Q: A single tryptophan sits among the phenylalanines and lysines of this site, on a bacterial coenzyme Q-binding protein COQ10 START domain-containing protein.

The target sequence is: MGHTRNHIVINAPYNIVFDISNQIERWTELFGKEYAKAEVLERKGNEITFRLTDEDGKSWVSKRWLHKDQKFAVASRHEPMFPFIYMKIAWFYVEEAEGIKMIWIQDFEMDPKFTKFTAEQIEGFINKHSQDNMKIFKEVIEEEAKQLAGKK

The starting minibinder, 72 residues long, is: SHKFSGDLSPERFAEVEKRFEAALKNPHSEEVVQDLSELYDEMEEIAEVEGIPEEVIETLLDKFLIFAVRNQ

Structure prediction before any mutation:
């Protein structure tokens, strides 16, 4: 079993932090240009079905549930992907004096057929990747919040 | 476990790297993830013997784990 928890404080109003971080179409920018395309396929209530496509044209479909009033979002895939048996994702947003603490949680289990890395080693990779992307989220969201506040 | 051919040259590293990069372009599957794992293992072994810069191996590891772990 693996578990990761990473956080960053974003100096912007909650509505801006939540809305921008969940603008899936902008994930090509927010995830360090990891994706070539991010497109919303369907919005049904608080549920978003979306497709991510990499620069080689490979794509996958995921679902995300937004609970803006309760300050969290959860995500799952339509199917498990090797080397995981499952991956459960939750993003929490906590108001603090300096801004919004954005918290990313991943809970997963490694398929026993994958022996290259332990769950602990995969946690290390997820932590590094999350911390790098959270810095980009912070920079983009704070800049946009400044522009919106200065929008006369 | 796999035994490598015993060719641990810079030329073999470049050949395996080319195959690794080609494998990264395939759709995600268990077979492709396991193939990438084996190719990475061979490159890691060659790099140890030939003194290939750690930065090169770290870049290849990042590509492998992004492919395998991406869907957060």
């Amino acid at each position: 079993m693996g578990h990761t928890r990473n956080h960053i404080v974003i100096n912007a109003p909650y509505n801006i932090v939540f809305d921008i971080s969940n603008q899936i179409e902008r994930w090509t920018e927010l995830f360090g240009k990891e994706y070539a395309k991010a497109e919303v396929l369907e919005r049904k209530g608080n549920e978003i079905t979306f497709r991510l496509t990499d620069e080689d044209g490979k794509s996958w479909v995921s679902k995300r549930w937004l609970h803006k009033d309760q300050k969290f979002a959860v995500a799952s895939r339509h199917e498990p992907m090797f080397p995981f048996i499952y991956m459960k994702i939750a993003w929490f947003y906590v108001e603090e004096a300096e801004g919004i603490k954005m918290i990313w949680i991943q809970d997963f289990e490694m398929d026993p057929k994958f022996t290259k890395f332990t769950a602990e080693q995969i946690e290390g990779f997820i932590n590094k990747h999350s911390q790098d992307n959270m810095k980009i989220f912070k920079e983009v969201i704070e800049e946009e919040a400044k522009q919106l506040a200065g929008k006369k | 476990s796999h035994k490598f051919s015993g060719d641990l040259s810079p030329e073999r590293f470049a050949e395996v790297e080319k195959r690794f990069e080609a494998a990264l372009k395939n759709p995600h599957s268990e077979e492709v993830v396991q193939d990438l794992s084996e190719l990475y293992d061979e490159m890691e072994e060659i790099a140890e013997v030939e003194g290939i810069p750690e930065e090169v191996i770290e870049t290849l590891l990042d590509k492998f784990l992004i492919f395998a772990v991406r869907n957060q």

What kind of evidence is there?

A: All structures and binding outcomes here are computed predictions, with no experimental measurement behind them. Each variant mutates the binder and is compared with the current lead, initially the starting design.

Q: What does p.Asp41Trp do in helix 2?

A: Asp41 has no assignable partners, since the starting design cannot be placed reliably on the target. The mutation is predicted to be deleterious. Placement stays uncertain with tryptophan, so contacts offer no explanation.

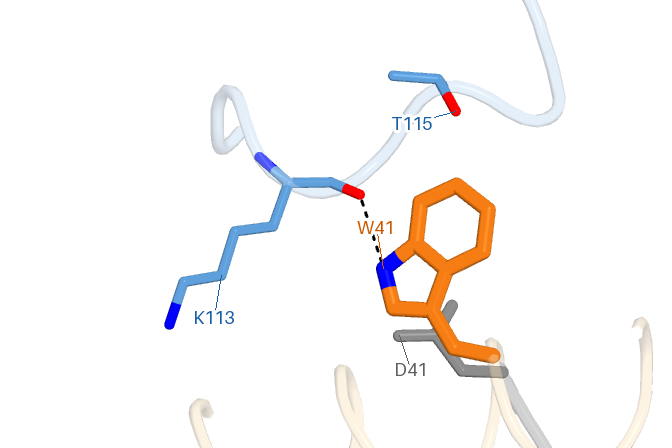
The p.Asp41Trp mutation near target Lys113 and Thr115, with the old binder laid onto the new pose, the old side chain gray, the new one orange and target residues blue. Only one of the repeated predictions is pictured each time, with dashes for its possible hydrogen bonds; only those that persist from model to model count as bonds in the text.

Q: And p.Gln72Leu, at the binder's C-terminus?

A: The partners of this loop glutamine are equally uncertain. Leucine is predicted to be deleterious, again without a dependable binding geometry to explain why.

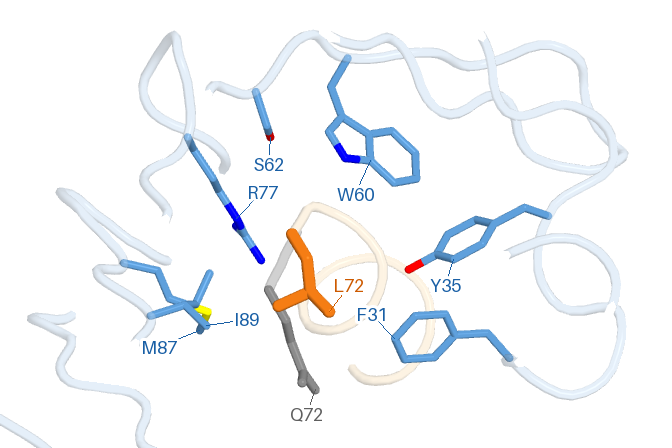
The p.Gln72Leu mutation, with target residues including Tyr35, Trp60 and Arg77.

Q: What about p.Asn26Lys?

A: Asn26 lies in the loop after helix 1, its contacts unknown. The mutation is predicted to be beneficial, and this variant becomes the current lead. The binder now has a credible placement, although Lys26 only grazes target Lys58, which hardly explains the gain.

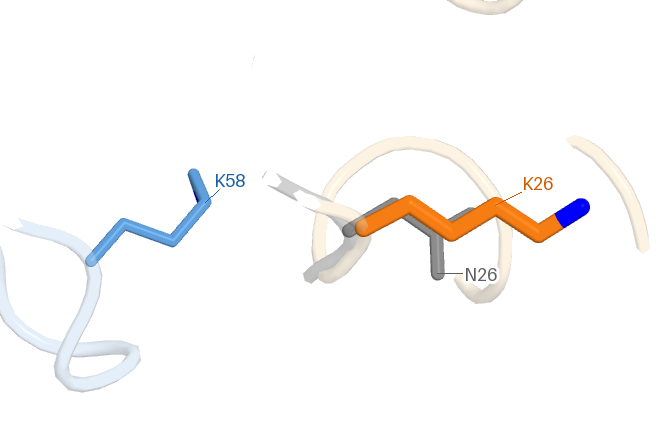
The p.Asn26Lys mutation beside target Lys58.

Q: How does p.Asp62Ile fare in helix 3?

A: Asp62 just brushes target Phe125. Isoleucine is predicted to be deleterious, and the placement becomes unreliable. Despite the aromatic neighbour, this position may be exposed enough to prefer a charged side chain.

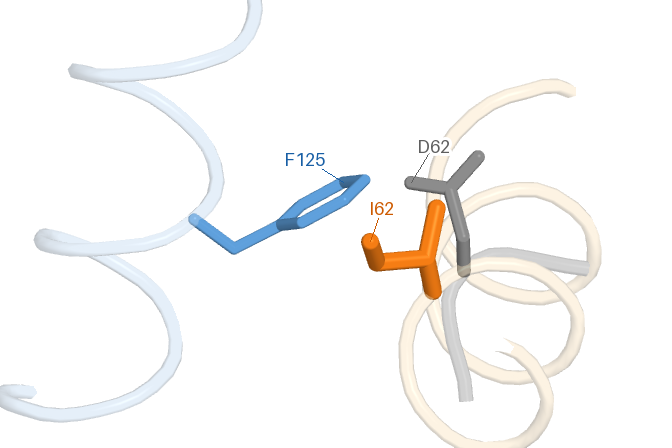
The p.Asp62Ile mutation beside target Phe125.

Q: What happens with p.Glu30Met in helix 2?

A: Glu30 rests against target Phe82 and forms a salt bridge with target Lys113. Replacing it is predicted to be strongly deleterious. No dependable pose remains, plausibly because methionine supplies hydrocarbon for packing but no charge to pair with the lysine.

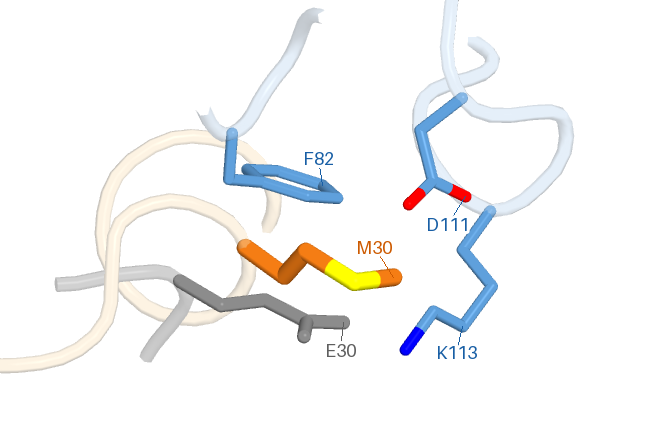
The p.Glu30Met variant laid onto the earlier design's pose, with target Phe82, Asp111 and Lys113.

Q: And p.Tyr40Phe, further along that helix?

A: Tyr40 lies against target Lys116. Removing its hydroxyl is predicted to be neutral, so the current lead stays. Phe40 keeps the contact, and binder Phe64 now also meets that lysine. The hydroxyl appears dispensable.

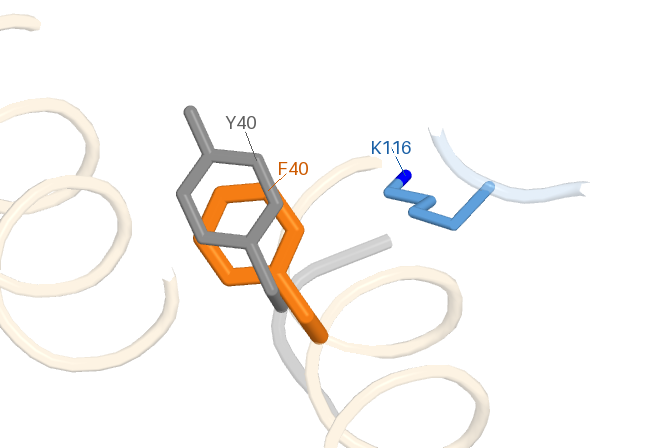
The p.Tyr40Phe mutation beside target Lys116.

Q: What about p.Tyr40Leu?

A: This replaces the whole ring resting on target Lys116. It is predicted to be beneficial, and Leu40 joins Lys26 in the current lead. Leucine still meets the target lysine, while binder Leu61 loses its packing against target Phe117. A smaller aliphatic side chain may fit better than either ring, though the contacts do not settle why.

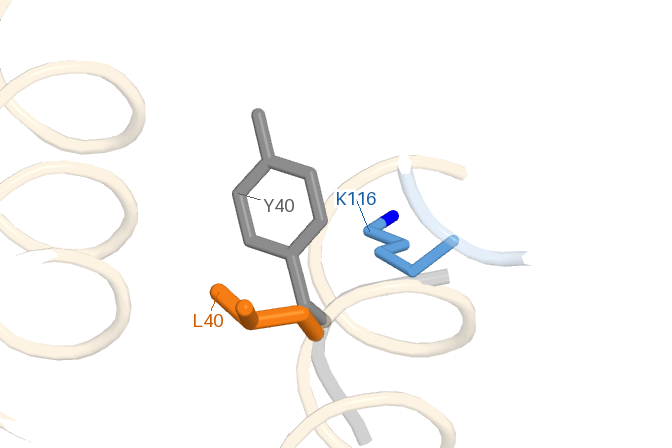
The p.Tyr40Leu mutation beside target Lys116.

Q: What do p.Lys25Gln and p.Gln34Asn do together?

A: Lys25, in helix 1, touches target Asp56. Gln34, in helix 2, lies against target Phe82 and hydrogen-bonds to the backbone of target Lys113. The pair is predicted to be strongly deleterious. Gln25 keeps its contact and adds a hydrogen bond to that aspartate, while Asn34 keeps the packing but loses the backbone bond. Asparagine's shorter reach is a plausible cause, but neither mutation is isolated.

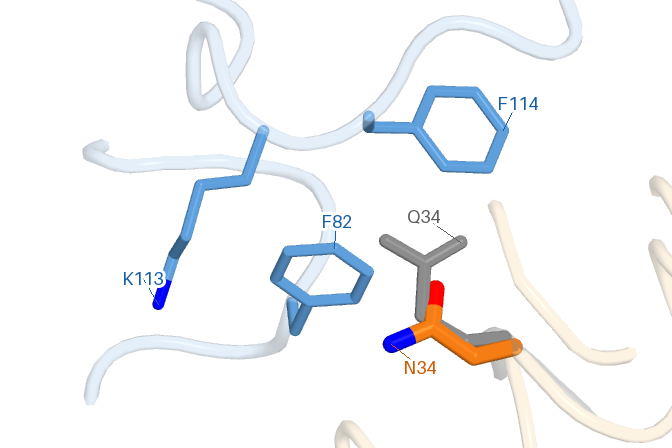
The p.Gln34Asn mutation with target Phe82, Lys113 and Phe114.

Q: How about p.Val69Glu in helix 3?

A: Val69 nestles among target Phe84, Ile122, Phe125 and Ile126. Glutamate there is predicted to be deleterious. Of those partners it retains only Phe84, while adding a hydrogen bond to target His129. Binder Ala68 gains contact with target Pro83, and binder Gln72 a backbone hydrogen bond to target Trp60. These additions probably cannot repay the cost of putting a charge in a hydrophobic patch.

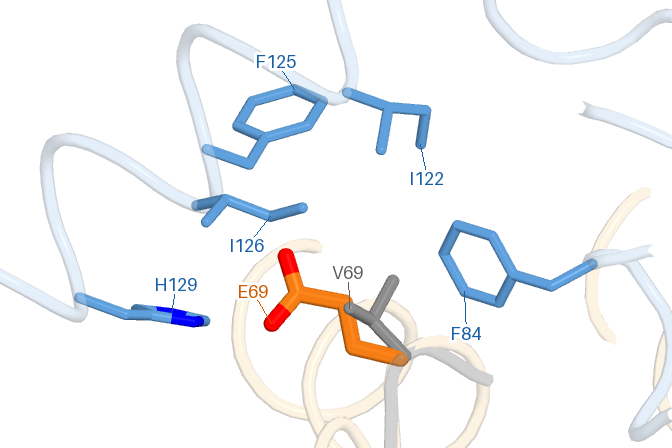
The p.Val69Glu mutation with target Phe84, Ile122, Phe125, Ile126 and His129.

Q: And p.Leu65Gly, one turn earlier?

A: Leu65 presses against target Phe117 and Phe125. This variant is predicted to be strongly deleterious, and its position on the target becomes uncertain. Glycine removes the side chain spanning those rings and may also loosen the helix.

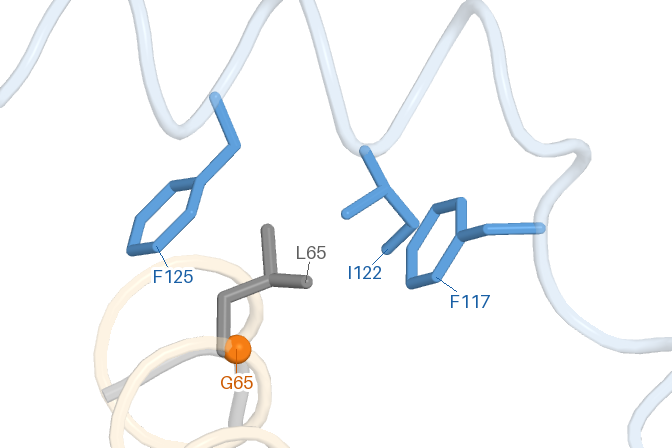
The p.Leu65Gly variant laid onto the earlier design's pose, with target Phe117, Ile122 and Phe125.

Q: What does p.Ser37Asp do in helix 2?

A: Ser37 sits against target Lys116. Aspartate is predicted to be strongly deleterious, leaving no trustworthy pose. An acid beside a lysine looks attractive, but the spot may be too tight or too shielded from water for a carboxylate.

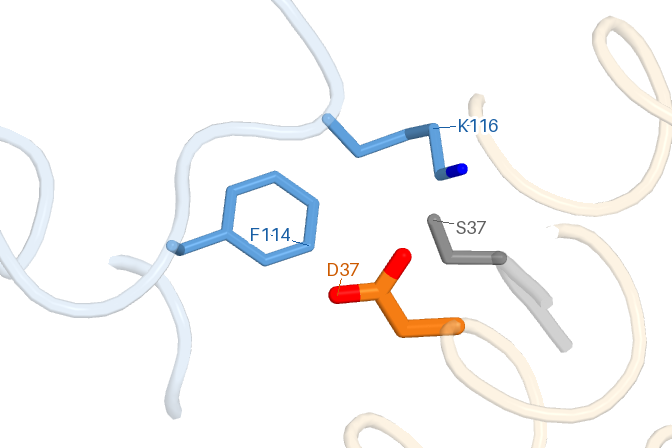
The p.Ser37Asp mutation with target Phe114 and Lys116.

Q: What about p.Gln34Arg?

A: Gln34 touches target Phe82 and bonds to the backbone of target Lys113. The mutation is predicted to be deleterious. Arginine keeps only the packing. Elsewhere, binder Leu61 and Ile66 gain contacts with target Phe117 and Phe125 respectively, and binder Gln72 makes a backbone hydrogen bond to target Trp60. Losing glutamine's bond seems to outweigh these gains.

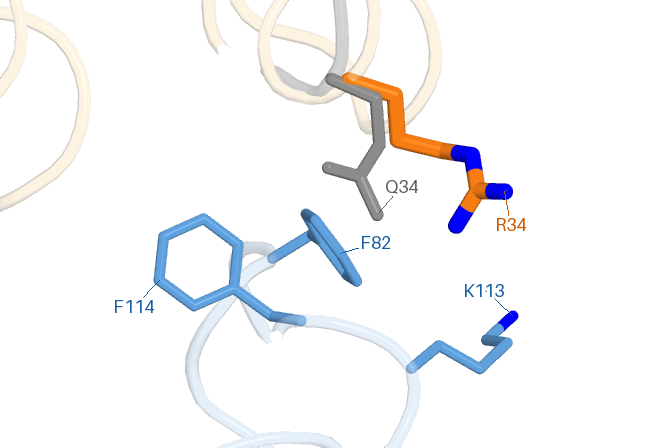
The p.Gln34Arg mutation with target Phe82, Lys113 and Phe114.

Q: How does p.Glu44Gln fare?

A: Glu44, in helix 2, forms a salt bridge with target Lys116. The amide is predicted to be neutral and is not carried forward. Gln44 hydrogen-bonds to the same lysine, while binder Gln72 loses contact with target Leu52. An uncharged polar partner apparently suffices here.

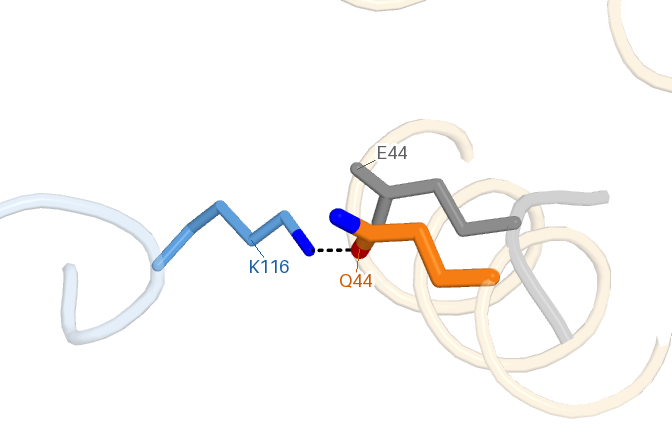
The p.Glu44Gln mutation beside target Lys116.

Q: And p.Lys26Tyr, back in the loop?

A: Lys26 makes only glancing contact with target Lys58. Tyrosine is predicted to be neutral, so lysine stays. The new contact is just as marginal, suggesting that this position does not depend on positive charge.

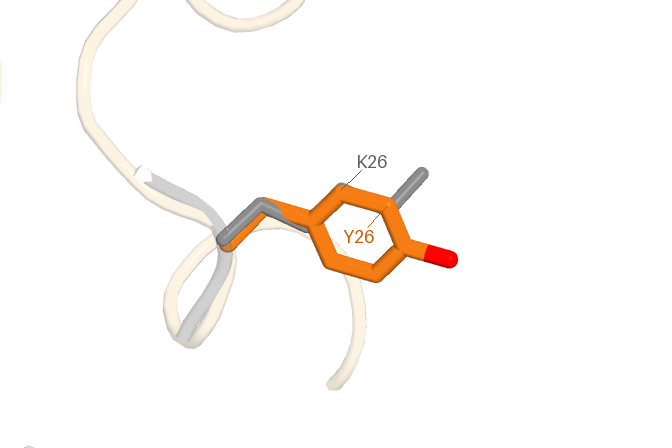
The p.Lys26Tyr mutation, with no target residue close enough to draw.

Q: What happens with p.Phe64Gln in helix 3?

A: Phe64 leans on target Phe114 and Phe117. The exchange is predicted to be strongly deleterious, and the binder can no longer be placed with confidence. A polar amide is probably a poor substitute against these aromatic rings.

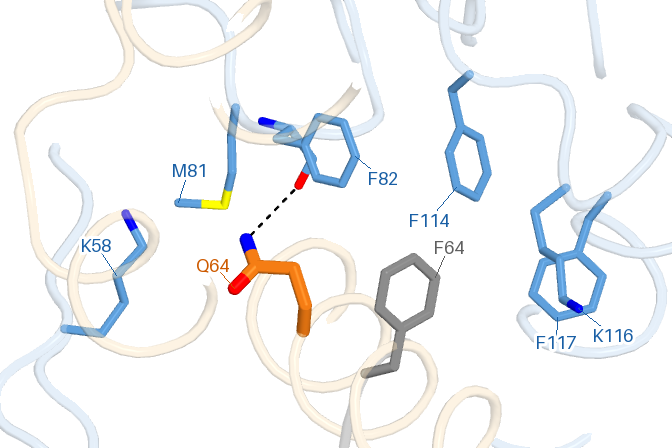
The p.Phe64Gln mutation, with target residues including Phe82, Phe114 and Phe117.

Q: What about combining p.Glu30Met and p.Phe64Leu?

A: In the current lead, Glu30 engages target Phe82 and Lys113, and Phe64 meets target Phe114 and Phe117. Together the mutations are predicted to be deleterious. Met30 keeps the packing without the salt bridge, and Leu64 touches target Lys116 and Phe117. Binder His28 shifts from target Met81 to Pro80, while binder Leu61 and Ile66 pick up target Phe117 and Phe125 respectively. The lost charge pair and ring contact may both matter, but their effects cannot be separated.

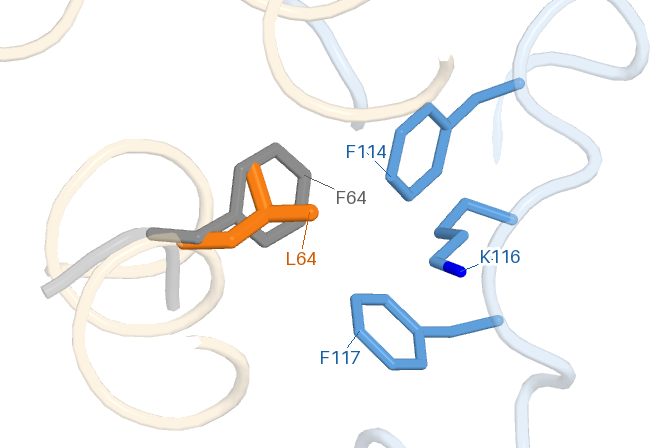
The p.Phe64Leu mutation with target Phe114, Lys116 and Phe117.

Q: And p.Gln34Ile?

A: Gln34 again starts with its contact to target Phe82 and its bond to the target's Lys113 backbone. Isoleucine is predicted to be strongly deleterious. It preserves the packing, but its side chain cannot hydrogen-bond. Asparagine and arginine lose that bond too, suggesting that both glutamine's amide and its length matter.

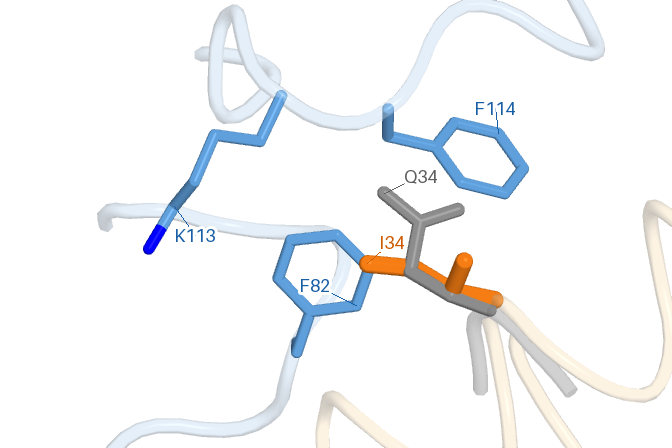
The p.Gln34Ile mutation with target Phe82, Lys113 and Phe114.

Q: What does p.Asp62Gln do?

A: In the current lead, Asp62 hydrogen-bonds to target His129. This mutation is predicted to be deleterious. Gln62 loses the bond and merely skims target Phe125. Taken with the isoleucine result, this hints that a short acid suits the position.

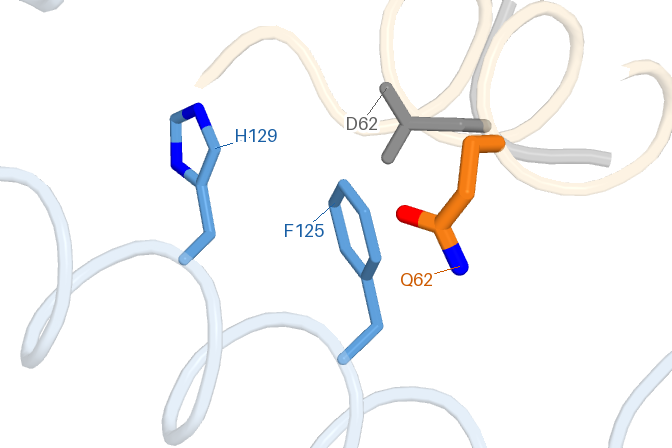
The p.Asp62Gln mutation with target Phe125 and His129.

Q: How do p.Leu61Ala and p.Ala68Leu fare together in helix 3?

A: Leu61 scarcely reaches target Phe117, and Ala68 only skirts target Phe82, Pro83 and Phe84. The pair is predicted to be beneficial, and both enter the current lead. Ala61 remains marginal, whereas Leu68 settles against target Pro83, Phe114 and Phe117. Binder Ile66 gains target Phe125, and binder Asn71 gains target Trp60. In exchange, binder Phe67 leaves target Lys58, binder Gln72 leaves target Leu52, and binder Arg70 loses a backbone hydrogen bond to target Arg77. Leu68 plausibly fills hydrophobic space that alanine leaves empty, but neither mutation can be credited alone.

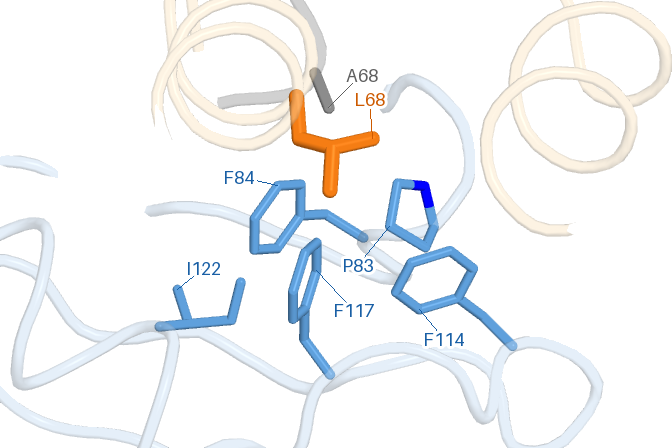
The p.Ala68Leu mutation with target Pro83, Phe84, Phe114, Phe117 and Ile122.

Q: Which design comes out best overall?

A: The one carrying p.Asn26Lys, p.Tyr40Leu, p.Leu61Ala and p.Ala68Leu. Relative to the start, this set is predicted to be strongly beneficial, and the interface is modelled with confidence.

Its sequence is: SHKFSGDLSPERFAEVEKRFEAALKKPHSEEVVQDLSELLDEMEEIAEVEGIPEEVIETLADKFLIFLVRNQ

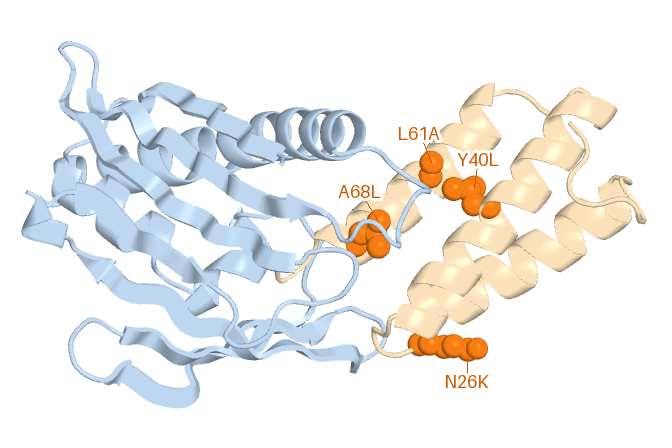
The whole final complex, with the target pale blue, the binder pale orange and side chains that differ from the start as orange spheres.

Q: So what does this target want from a binder?

A: The predictions favor a hydrophobic face on helix 3, where binder Phe64, Leu65, Leu68 and Val69 cover target Pro83, Phe84, Phe114, Phe117 and Phe125. Nearby they prefer aspartate at binder position 62. Just past the helix, binder Arg70 pairs with target Asp54 and lies against target Trp60, though no variant tests it.

On helix 2, they favor well-placed polar groups: binder Glu30 for the charge of target Lys113 and binder Gln34 for its backbone, both resting on target Phe82. Around target Lys116, they favor a binder with a small serine at 37, leucine over an aromatic ring at 40, aspartate over tryptophan at 41, and an acid or amide at 44.

The changes to avoid, by these predictions, are polar side chains or glycine in the hydrophobic face, an acid at binder position 37, and replacements at 30 or 34 that give up the polar bond, even when the packing survives.